# Reshaping a minibinder against a resolvase domain

The target is the N-terminal domain of a resolvase from an unclassified Mesorhizobium, and the binder is a 65-residue miniprotein. Every structure and binding outcome here comes from computational prediction rather than measurement.

Target sequence: MTAPHETALYVRCPNGDSNRESADDYSDVVTRLSPEWRVIVCKDQIQWILQRIDGKRHGRTRWVGRSYLRDRDALIQVCRTNLGEIDPIALSALSTLPEMIGVQS

Starting design: MKKKRFYAINIKYDEDLDDEVAEVYYEDENGKGVIKISKSQAKKFKDLGLPPEAVKMFEQAIKNL

The binder's first strand lies alongside a target strand, with the backbones of Y7, I9 and I11 hydrogen-bonded to target R70, Y68 and R66, respectively. Its helix lays M57 against target Q47 and R70, and gathers Q60, A61 and N64 around target Y68. Salt bridges link binder R5, E20 and E53 to target D71, R66 and R70, in that order.

Each mutant is compared with the working design, the best so far. Residues belong to the binder unless marked as the target's.

## Y7->Q/A8->I/I9->G/M57->N

It would seem that Y7->Q/A8->I/I9->G/M57->N leaves predicted affinity far lower. The mutant has no reliable placement, so its contacts are unknown. Glycine removes the side chain that rests on target Y68 and may loosen the strand, while polar residues replace the packing groups of Y7 and M57.

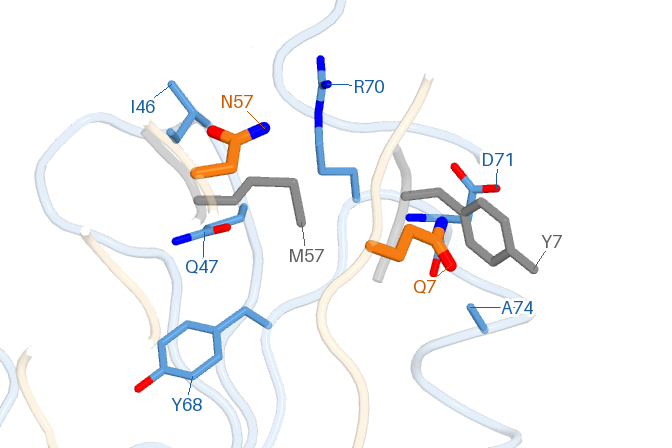
Y7->Q/M57->N is overlaid on the earlier pose near target Q47, R70 and D71, with old side chains gray, new ones orange and target residues blue. Only one of the repeated predictions is pictured each time, with dashes for its possible hydrogen bonds; some don't hold up in repeat predictions, and the text doesn't count them.

## Y7->R/E20->D/Q60->N

Once Y7->R/E20->D/Q60->N is made, the modelled interaction is severely undermined. No convincing complex emerges. Arginine replaces a ring lying against target D71 and A74, and its charge might sit poorly near target R70, though the shortened side chains at 20 and 60 complicate that reading.

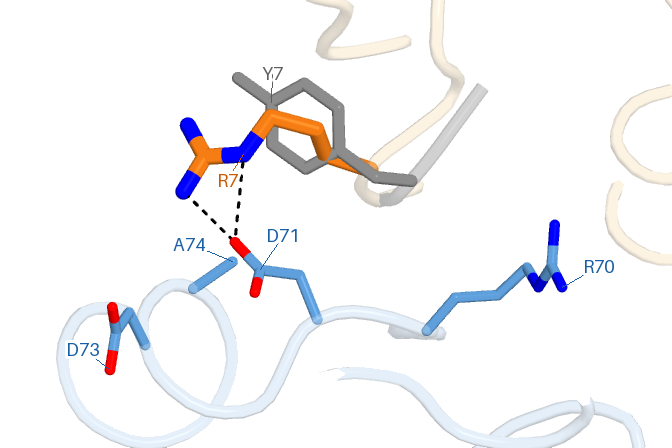
Y7->R is shown with target R70, D71 and A74.

## F6->Y/E20->Y/M57->A/Q60->E

Carrying F6->Y/E20->Y/M57->A/Q60->E, the binder is predicted to be far weaker than the working design. Its position is uncertain, but alanine probably cannot fill the space M57 occupies. Glutamate at 60 could also repel target E21, a hydrogen-bond partner of Q60.

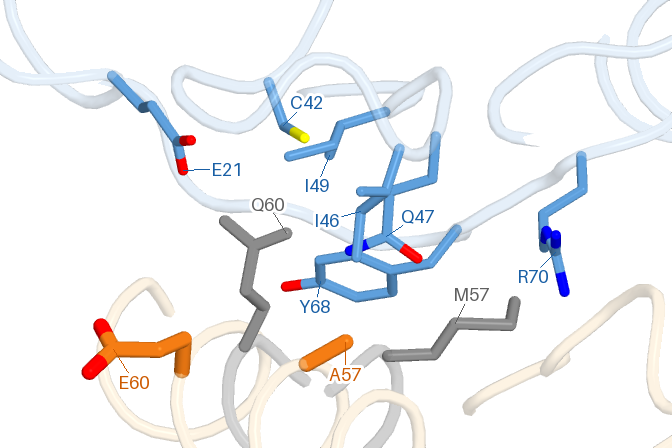
Q60->E/M57->A is overlaid on the earlier pose beside target E21, Q47 and R70.

## R5->T/N10->G/K56->Q/N64->Y

R5->T/N10->G/K56->Q/N64->Y appears to leave computed affinity much lower. With no dependable structure, chemistry offers only suggestions: threonine cannot keep the salt bridge to target D71, glycine makes the pairing strand more flexible, and tyrosine may crowd target V64 and Y68.

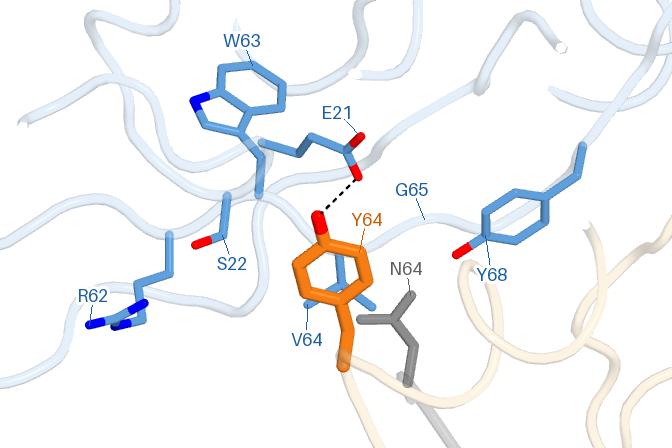
N64->Y is shown with target V64, G65 and Y68.

## N10->E/I11->R/E20->V

With N10->E/I11->R/E20->V in place, the predicted interaction is greatly weakened. The binder finds no clear seat. I11 normally rests against target R66, so arginine here may bring like charges together just as the acidic E20 disappears.

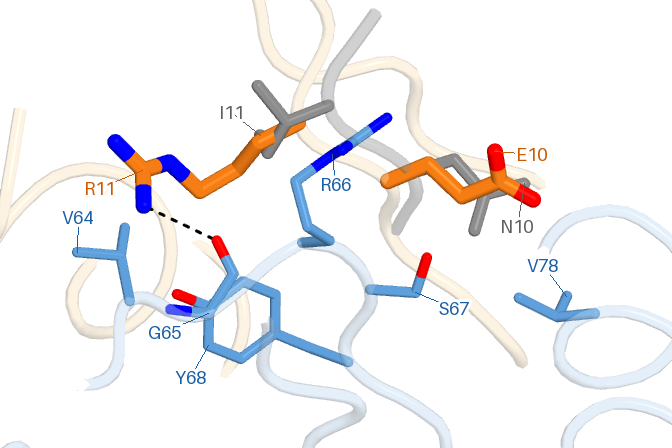
I11->R/N10->E appears beside target R66, S67 and Y68.

## A8->L/N10->M/E20->L/M57->D

Carrying A8->L/N10->M/E20->L/M57->D, the design is expected to bind far more weakly. Its new contacts cannot be trusted. Leucine may be too large where A8 meets target L69, and aspartate is a short, charged replacement for methionine's greasy surface.

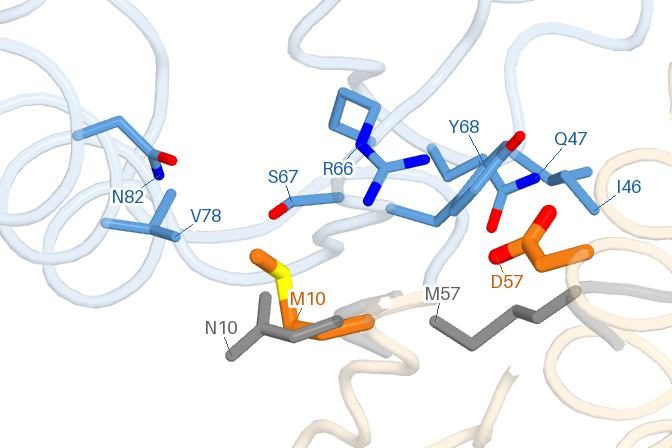
M57->D/N10->M is overlaid on the earlier pose near target Q47, S67 and V78.

## R5->N/Y7->L/I9->M/I11->W

It would seem that R5->N/Y7->L/I9->M/I11->W sharply lowers predicted affinity. The binding geometry is unresolved. These substitutions all alter the pairing strand, whose backbone bonds may depend on a good side-chain fit along target R66 to D71.

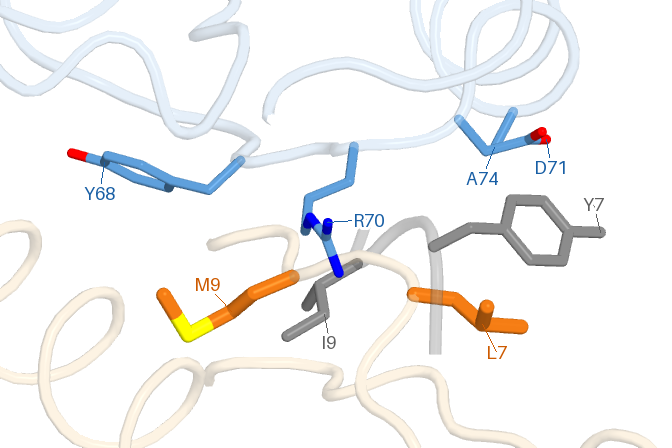
Y7->L/I9->M is shown with target Y68, R70, D71 and A74.

## F6->Y/Y7->E/A61->E/N64->D

Once F6->Y/Y7->E/A61->E/N64->D is made, modelled binding suffers badly. No credible arrangement is found. Plausible causes include losing the Y7 ring and forcing a charged glutamate into the spot where little A61 meets target Y68.

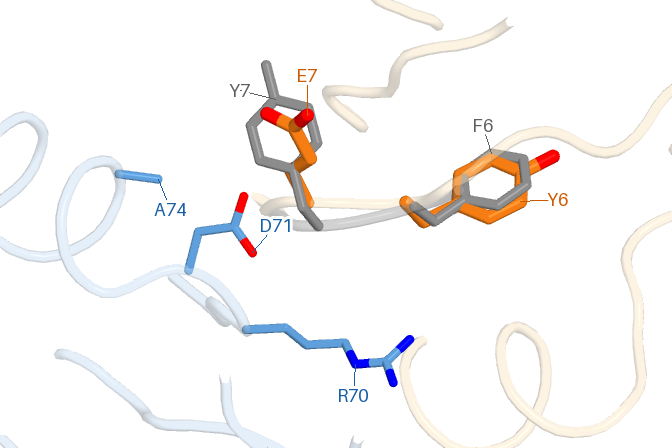
Y7->E/F6->Y is overlaid on the earlier pose beside target R70, D71 and A74.

## F6->W/Y7->W/I11->F/Q60->N

With F6->W/Y7->W/I11->F/Q60->N, the binder is predicted to be much weaker. Bulky rings might obstruct strand pairing with target R66 and R70, but the complex is too uncertain to tell. The starting sequence remains the working design.

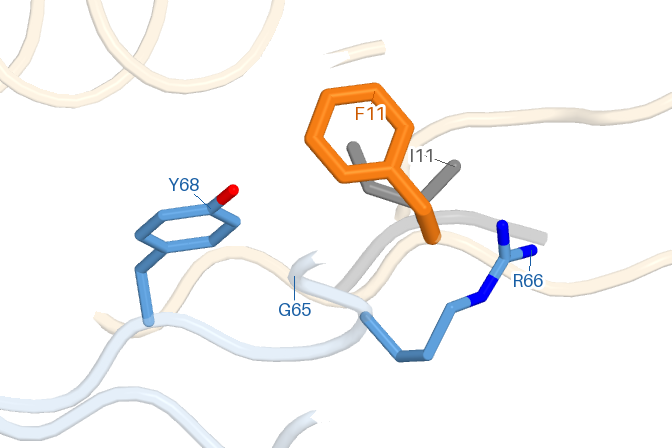
I11->F is shown with target G65, R66 and Y68.

## I11->L/Q41->E/N64->D

It would seem that I11->L/Q41->E/N64->D leaves predicted affinity higher. L11 keeps isoleucine's backbone bonds and packing with target R66 while also reaching target Y68. D64 retains the hydrogen bond to that tyrosine and leans against it, whereas N64 leans on target V64. Position 41, in a loop, makes no lasting contact either way.

A closer fit around target Y68 may explain the gain, although no substitution is tested alone. All three enter the working design.

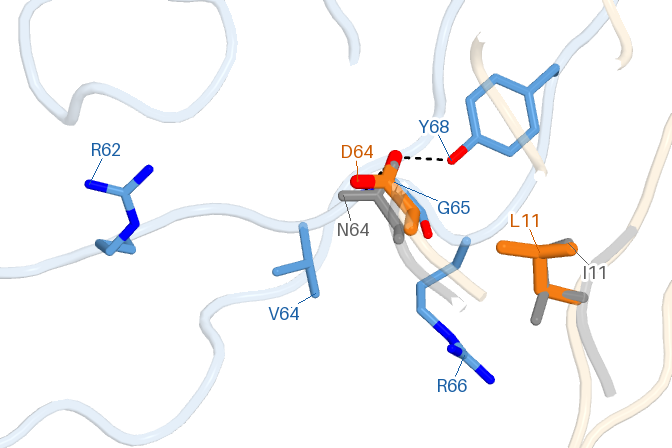
I11->L/N64->D appears beside target V64, R66 and Y68.

## K2->S/V24->L/S38->A/Q60->H

Once K2->S/V24->L/S38->A/Q60->H is made, the modelled interaction is strengthened. On the helix, H60 keeps glutamine's hydrogen bond to target E21 but drops the one to target Q47. The other positions do not consistently touch the target, so the contacts leave the gain unexplained. All four substitutions carry forward.

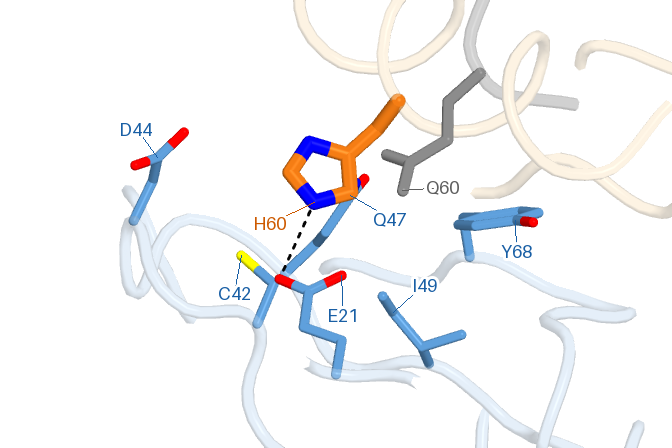
Q60->H is shown with target E21, C42 and Q47.

## K4->R/F45->Y/K56->R/I62->L

Carrying K4->R/F45->Y/K56->R/I62->L, the binder is predicted to be stronger than the working design. R56 only grazes target I46, as lysine does, and the rest have no persistent target partners. These conservative changes might help the binder's own fold, but the contacts offer no explanation. This mutant becomes the working design.

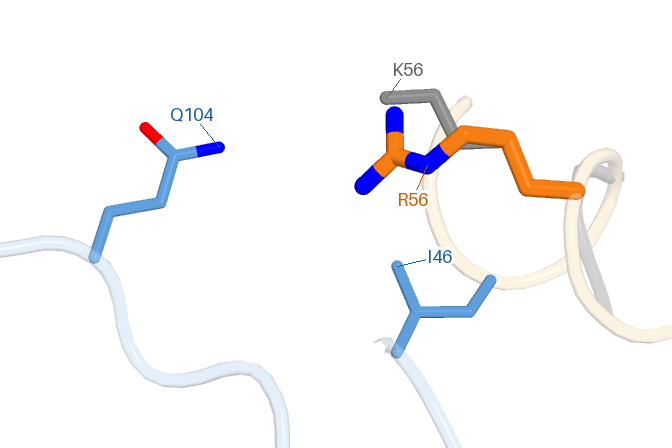
K56->R is shown with target I46 and Q104.

## K12->H/D18->K/E20->M

K12->H/D18->K/E20->M seems to leave computed affinity about where it was. M20 gives up the salt bridge to target R66, H12 no longer brushes that arginine, and L11 loses a hydrogen bond to it. Position 18 stays out of contact.

New packing of E53 against target R70 and R56 against target I46 may compensate, or the bridge may contribute little. The working design is unchanged.

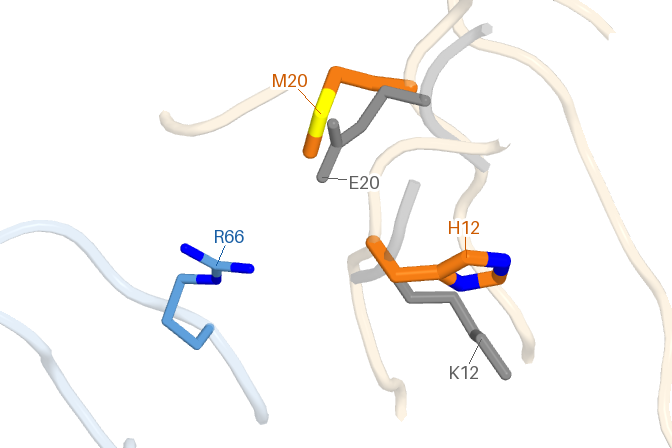
E20->M/K12->H appears beside target R66.

## N10->I/E20->Y/R56->K

Once N10->I/E20->Y/R56->K is made, predicted binding is roughly preserved. I10 trades a hydrogen bond with target S67 for hydrophobic contact with target V78, and K56 settles against target I46. Y20 loses the bridge to target R66, again suggesting that it is dispensable. These substitutions are not kept.

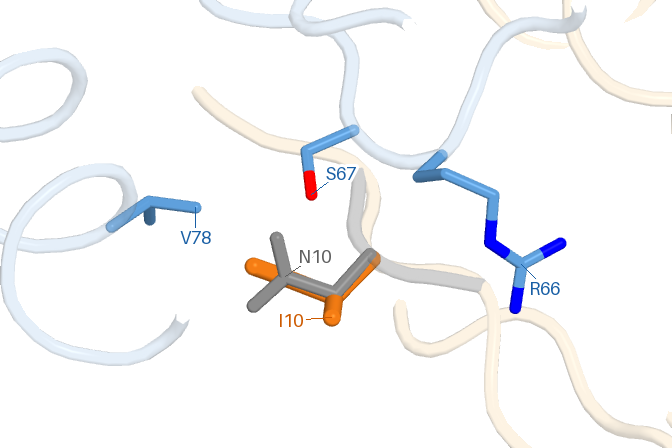
N10->I is shown with target R66, S67 and V78.

## I9->L/L11->Q/E53->V

Carrying I9->L/L11->Q/E53->V, the binder is expected to be far weaker. L9 preserves isoleucine's contacts, and Q11 adds hydrogen bonds to target G65 and Y68 but stops packing against target R66. V53 touches target R70 without the former salt bridge. Elsewhere, R56 gains a bridge to target D44, while M57 and D64 lose packing against target Q47 and G65, respectively.

The new polar bonds may not repay the lost packing and charge pairing, since polar groups must shed water to form them. The mutant is set aside.

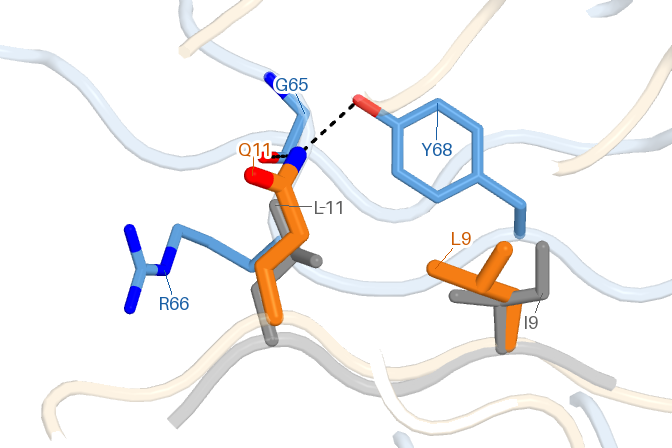
L11->Q/I9->L appears beside target G65, R66 and Y68.

## Y7->F/N10->T/D64->N

It would seem that Y7->F/N10->T/D64->N leaves predicted affinity far lower. F7 and T10 reproduce their predecessors' contacts. N64, however, only skims target V64, G65 and Y68, losing aspartate's packing and its hydrogen bonds to the target's G65 backbone and Y68.

That points toward position 64, where aspartate may be the better hydrogen-bond acceptor, though the other substitutions could contribute. None is kept.

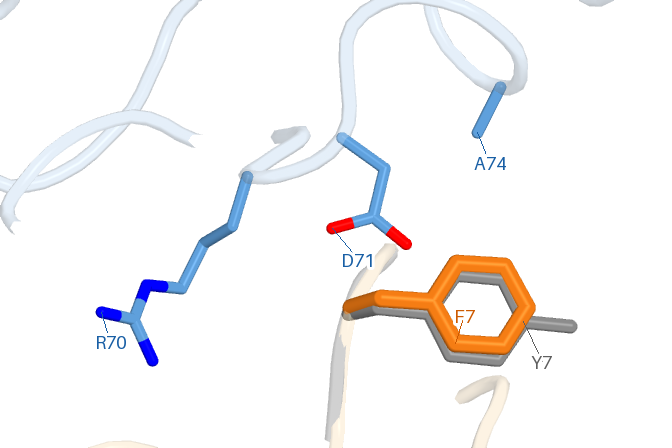
Y7->F is shown with target R70, D71 and A74.

## The final design and what the target wants

The best design combines I11->L/Q41->E/N64->D, K2->S/V24->L/S38->A/Q60->H and K4->R/F45->Y/K56->R/I62->L. It is predicted to bind far better than the start, with a confidently modelled interface.

Final design: MSKRRFYAINLKYDEDLDDEVAELYYEDENGKGVIKIAKSEAKKYKDLGLPPEAVRMFEHALKDL

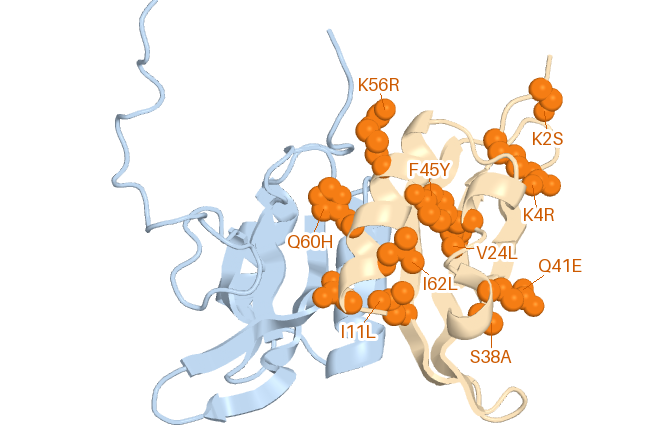
The final complex shows the target in pale blue and the binder in pale orange, with side chains that differ from the start as orange spheres.

The predictions favor a strand that pairs with target R70, Y68 and R66 through positions 7, 9 and 11. It carries an aromatic ring at 7, a small residue at 8 and aliphatic side chains at 9 and 11, preferably leucine at 11. On the helix, they favor methionine at 57, alanine at 61 and aspartate at 64, the last two helping to enclose target Y68. Histidine suits 60, where it rests against target C42 in the final model.

The best design also keeps the salt bridges from R5 to target D71 and from E53 to target R70, whereas positions 10, 20 and 56 tolerate some change. Because substitutions come in groups, individual preferences remain inferences. With that caveat, the predictions argue against glycine in the pairing strand, aromatic or polar residues at 11, short side chains at 57, and acids at 60 or 61.